The target is formate dehydrogenase subunit delta from Alteromonadales: MSGTQIKNLVSMLNQIANNNNYKKTDEETAKIVANHLQKFWAVSMRNKMTQYLAEDGPELTNVSKLALAQLK

The starting design is an antibody Fv: VH: EVQLVQSGAEVKKPGESLKISCKGSGYTYTLYLIGWVRQMPGKGLEWMGIILPYLSDTRYSPSFQGQVTISADKSITTAYLQWSSLKASDTAMYYCARFTLLSGQDSIHWGQGTLVTVSS VL: DIVMTQTPLSSPVTLGQPASISCRSSQSLEYSSNTHRLYWLQQRPGQPPRLLIYEASNRASGVPDRFSGSGAGTDFTLKISRVEAEDVGVYYCMQRHRMPMTFGGGTKVEIK

Numbering is sequential along each chain. Binder residues are marked heavy or light, and all others belong to the target. Every structure and every gain or loss described here is computed rather than measured.

The heavy chain lays L31, L52, L55, L101 and L102 against helical target residues, including T50, L53, A54, L66 and A69. The light chain meets the loop between the helices, where light R37 and R96 form salt bridges with target D56. Each mutant is built on and compared with the template, the best design up to that point.

## Light Y31->E and R37->E

With light Y31->E and R37->E, predicted binding gets much worse. In the template, the tyrosine rests on target P58 and hydrogen-bonds to K65 and the G57 and L60 backbone, while the arginine pairs with D56. The mutant cannot be placed reliably, but a glutamate facing D56 would plausibly turn attraction into repulsion.

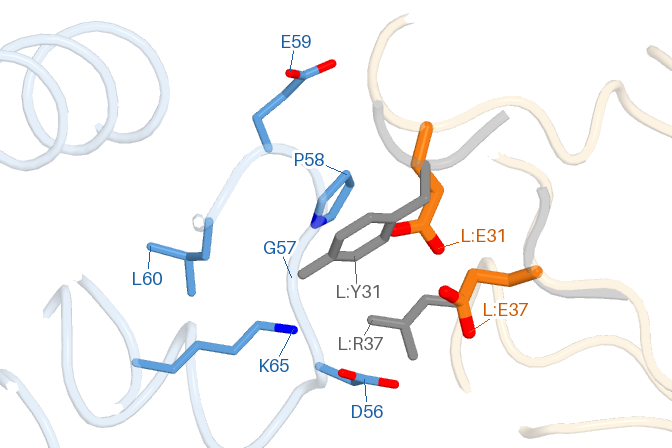
Light Y31->E and R37->E overlaid on the template pose near target D56, P58 and K65, with old side chains gray, new ones orange and target residues blue. Throughout, dashed lines are the polar contacts of just the one model drawn; the text goes by what most predictions agree on, which may be fewer bonds.

## Heavy L33->I and light R96->L

Heavy L33->I with light R96->L is predicted to bind far more loosely than the template. Heavy L33 only grazes target A54, whereas light R96 bridges to D56. No dependable pose emerges; leucine cannot supply that salt bridge, though the two effects are not separated.

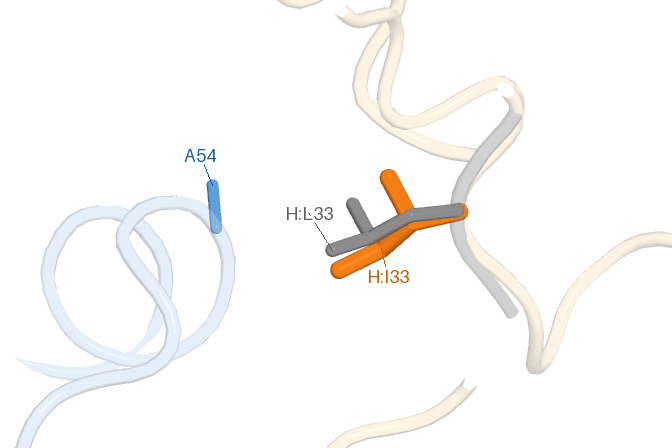
Heavy L33->I overlaid on the template pose beside target A54.

## Heavy L33->I and L55->F

Heavy L33->I and L55->F together lower the computed affinity. The original leucines lie against target A54 and T50, respectively, the first only lightly. Both replacements remain hydrophobic, which suggests a problem of shape, but the mutant's placement is too uncertain to tell.

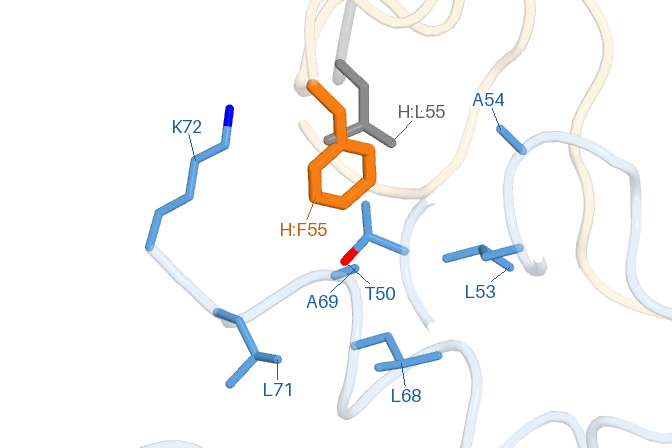
Heavy L55->F among target T50, L53, A54 and A69.

## Heavy Y54->E and D57->I

The heavy Y54->E and D57->I mutant is expected to bind much more tightly than the template. Heavy E54 gives up the tyrosine's hydrogen bond to the target A69 backbone, while heavy I57 reaches T50 as well as A54. Heavy R59 also gains a hydrogen bond to target Q51. Isoleucine may suit the methyl groups of T50 and A54 better than aspartate does, although neither mutation is tested alone. Both enter the template.

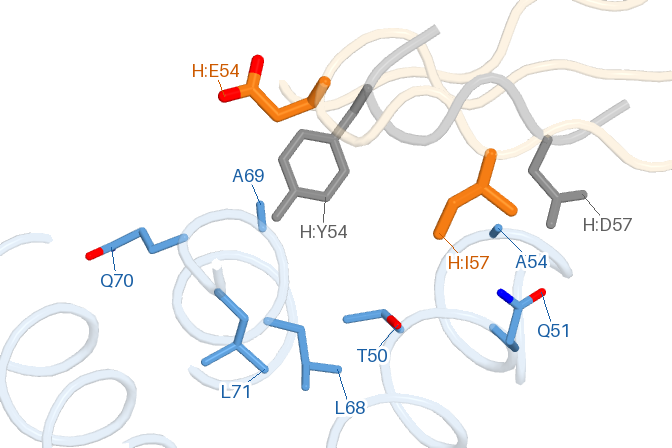
Heavy Y54->E and D57->I near target T50, A54 and A69.

## Heavy S103->R and light H97->L

The binder with heavy S103->R and light H97->L is a stronger predicted hit than the template. Heavy R103 keeps the backbone hydrogen bond to target N62 and adds bonds to the P58 and L60 backbone, while light L97 largely withdraws from P58. The new bonds may outweigh the arginine's closeness to positively charged target K65. Both mutations are carried forward.

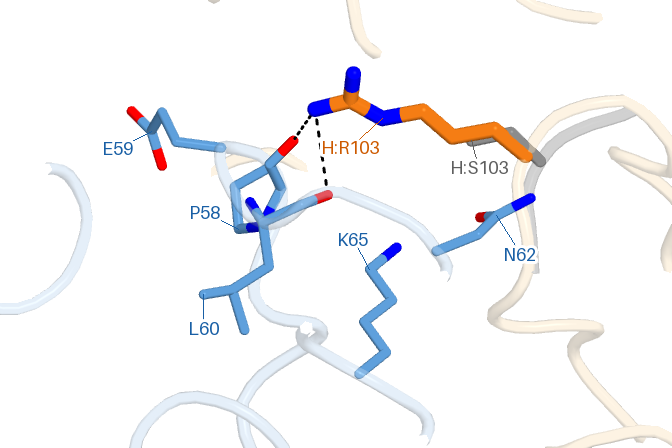
Heavy S103->R beside target P58, L60, N62 and K65.

## Heavy L33->A

Heavy L33->A gives a predicted loss of affinity. In the current template this leucine sits against target A54 and D56, whereas alanine holds no lasting contact, probably because it is too short. Heavy L55 also loses touch with target T50.

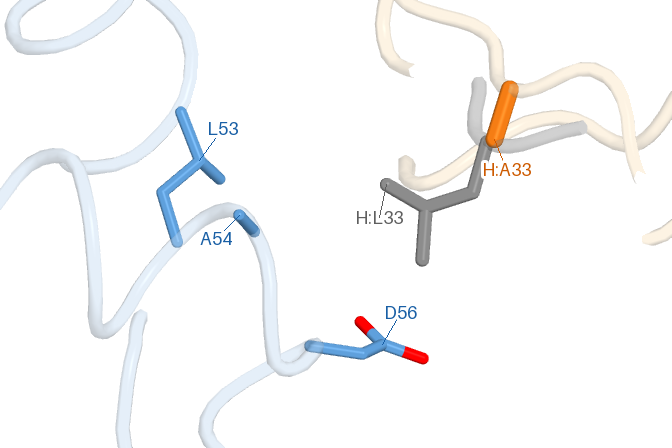
Heavy L33->A near target L53, A54 and D56.

## Heavy L33->G

With heavy L33->G, modelled binding gets much worse. The contacts with target A54 and D56 again disappear, and heavy R59 no longer lies against E55. Removing the side chain entirely may leave a larger gap and a more flexible backbone.

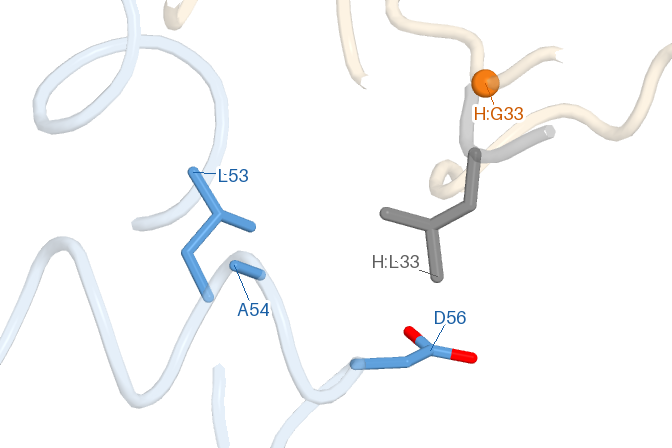
Heavy L33->G near target L53, A54 and D56.

## Heavy L102->W

Heavy L102->W is predicted to bind more loosely than the template. Leucine touches target N62, K65 and L66, but tryptophan misses K65. The rigid ring seems to fit this helical surface less well.

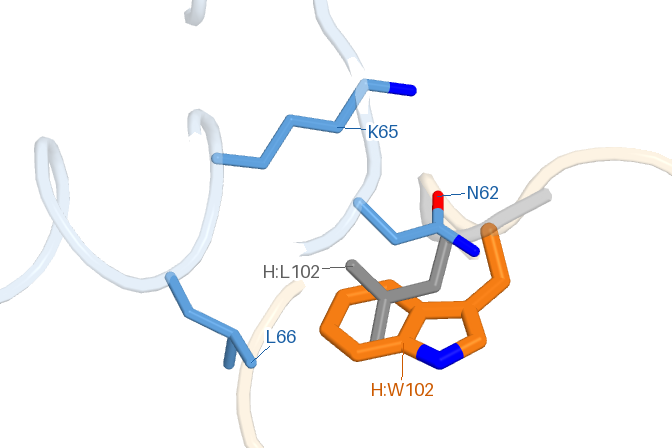
Heavy L102->W with target N62, K65 and L66.

## Heavy L55->V and light R96->K

Heavy L55->V and light R96->K sharply lower the computed affinity. Valine keeps target A69 but loses T50. Lysine preserves the salt bridge to target D56, although heavy L33 loses its contact there. Shorter reach or altered geometry around the charge pair could each contribute.

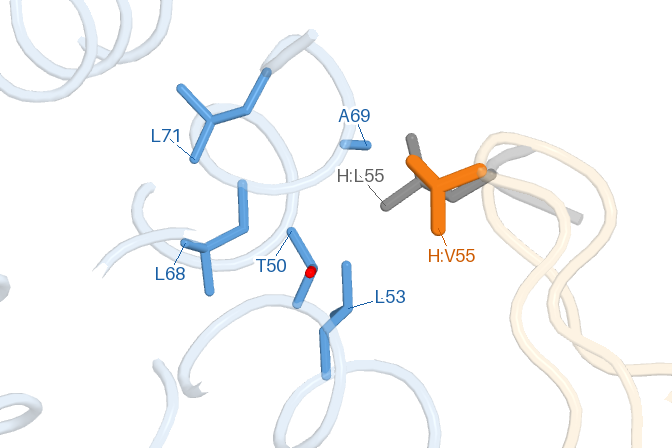
Heavy L55->V near target T50, L53 and A69.

## Light R96->S

Taken alone, light R96->S is expected to bind less tightly than the template. The salt bridge to target D56 disappears, as does heavy L33's contact with that residue. A new hydrogen bond from light R37 to the D56 backbone apparently does not compensate.

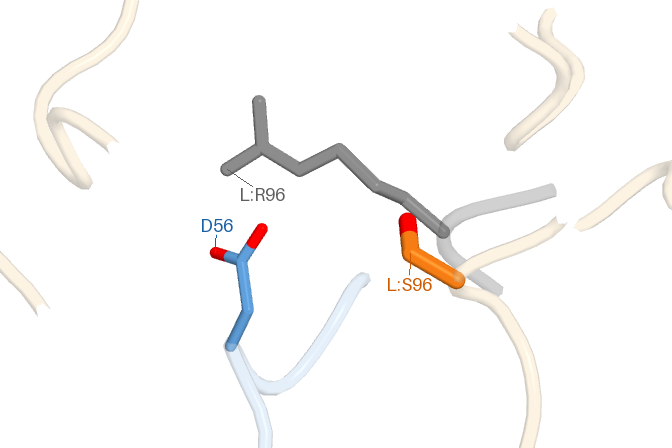
Light R96->S beside target D56.

## Heavy L52->W and light R98->K

The binder with heavy L52->W and light R98->K is a much weaker predicted hit. Tryptophan adds target T50 and A69 to the leucine's L53 and A54, and lysine loses the arginine's faint contact with P58 and E59. Meanwhile heavy L55 leaves target A69, and heavy L102 leaves K65 and L66. The larger ring may gain its contacts by displacing other parts of the binder.

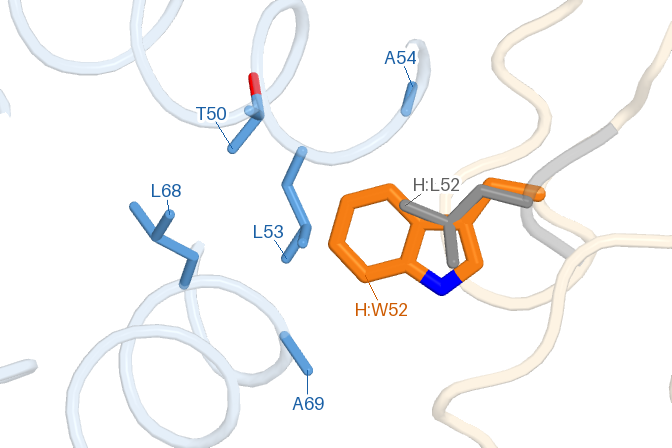
Heavy L52->W among target T50, L53, A54 and A69.

## Heavy L33->A and S56->G

Heavy L33->A with S56->G gives a large predicted loss of affinity. Alanine again forfeits target A54 and D56, and packing elsewhere against T50 and E55 is reduced. Heavy position 56 has no stable target contact before or after, so its contacts do not explain any added cost.

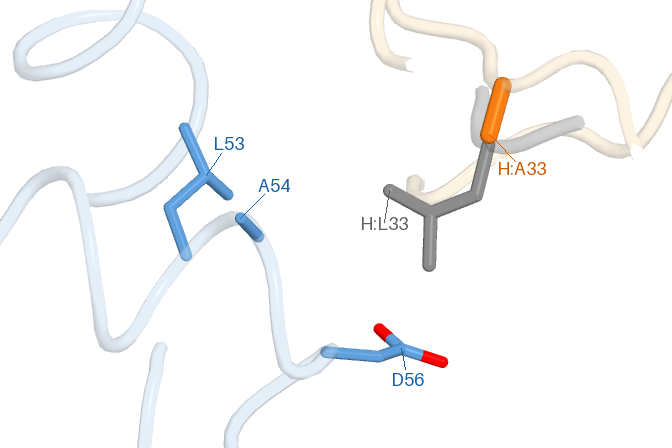
Heavy L33->A in the double mutant, near target L53, A54 and D56.

## Heavy L101->W

With heavy L101->W, predicted binding gets much worse. The leucine lies against target D56, and its backbone hydrogen-bonds to K65. Tryptophan may be too bulky here, but there is no trustworthy pose to confirm this.

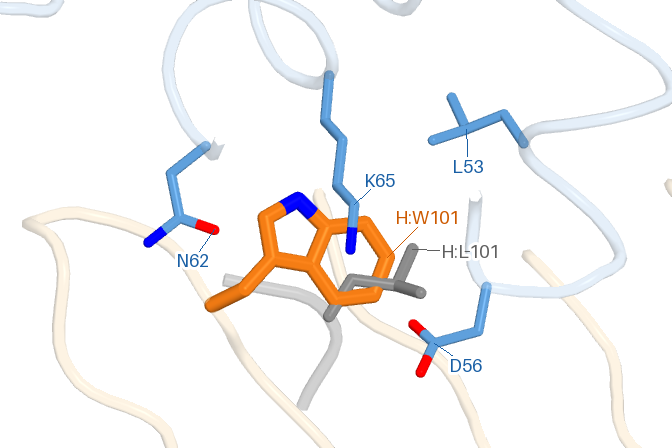
Heavy L101->W near target L53, D56, N62 and K65.

## Heavy L31->Y and L33->V

Heavy L31->Y with L33->V is predicted to bind far more loosely than the template. Of heavy L31's contacts with target L53, K65 and A69, tyrosine keeps only A69, while valine loses A54 and D56. One side chain may be too large and the other too short.

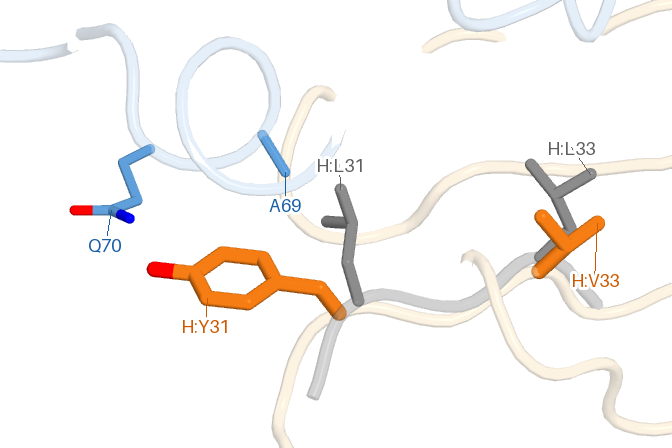
Heavy L31->Y and L33->V with target A69 and Q70, the template overlaid on the mutant's pose.

## Light Y31->T

Light Y31->T raises the computed affinity. Tyrosine rests on target P58, whereas threonine only brushes P58 and E59. However, neighbouring light S32 now hydrogen-bonds to target E59 through both backbone and side chain, and heavy L101 gains contact with L53. The smaller residue may let the binder's loop settle closer. This mutation joins the template.

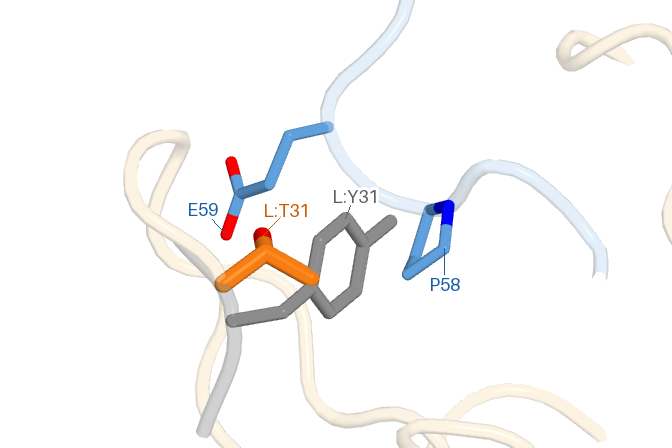
Light Y31->T beside target P58 and E59.

## Heavy I57->S and light R96->H

The heavy I57->S and light R96->H mutant is expected to bind much less tightly than the template. Serine loses target T50 and scarcely reaches A54, while histidine touches D56 without a salt bridge. Heavy R103 also loses its hydrogen bond to target P58. Lost packing and lost charge pairing probably both contribute.

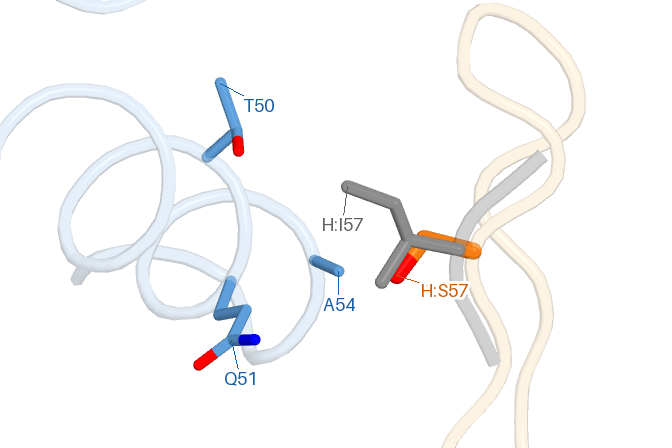
Heavy I57->S near target T50, Q51 and A54.

## Final design

The best design carries heavy Y54->E, D57->I and S103->R with light Y31->T and H97->L. It is predicted to bind far better than the start, with a confidently modelled interface.

Its sequence is: VH: EVQLVQSGAEVKKPGESLKISCKGSGYTYTLYLIGWVRQMPGKGLEWMGIILPELSITRYSPSFQGQVTISADKSITTAYLQWSSLKASDTAMYYCARFTLLRGQDSIHWGQGTLVTVSS VL: DIVMTQTPLSSPVTLGQPASISCRSSQSLETSSNTHRLYWLQQRPGQPPRLLIYEASNRASGVPDRFSGSGAGTDFTLKISRVEAEDVGVYYCMQRLRMPMTFGGGTKVEIK

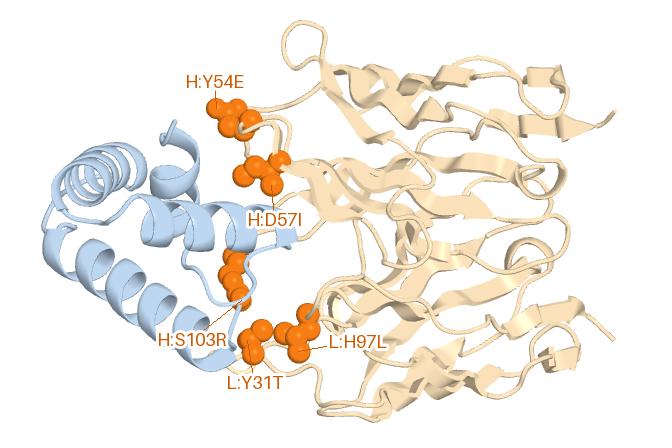
The final complex, with the target pale blue, the binder pale orange and side chains that differ from the start as orange spheres.

## What the predictions favor

Against the target's helices, the predictions favor medium-sized aliphatic side chains: leucine at heavy 31, 33, 52, 55, 101 and 102, and isoleucine at heavy 57. Single mutants support this at heavy 33, 101 and 102; the other positions rest on paired mutations.

The target's acidic residues call for arginines, with light R37 and R96 at D56 and heavy R59 at E55. Along the target loop, the favored design offers hydrogen bonds from heavy R103 and light S32, with a small threonine at light 31.

The changes to avoid are shortening heavy L33, placing tryptophan at heavy 101 or 102, and replacing light R96. Paired mutants also argue, less directly, against aromatic rings at heavy 31, 52 and 55 and against acidic side chains facing the target loop around D56.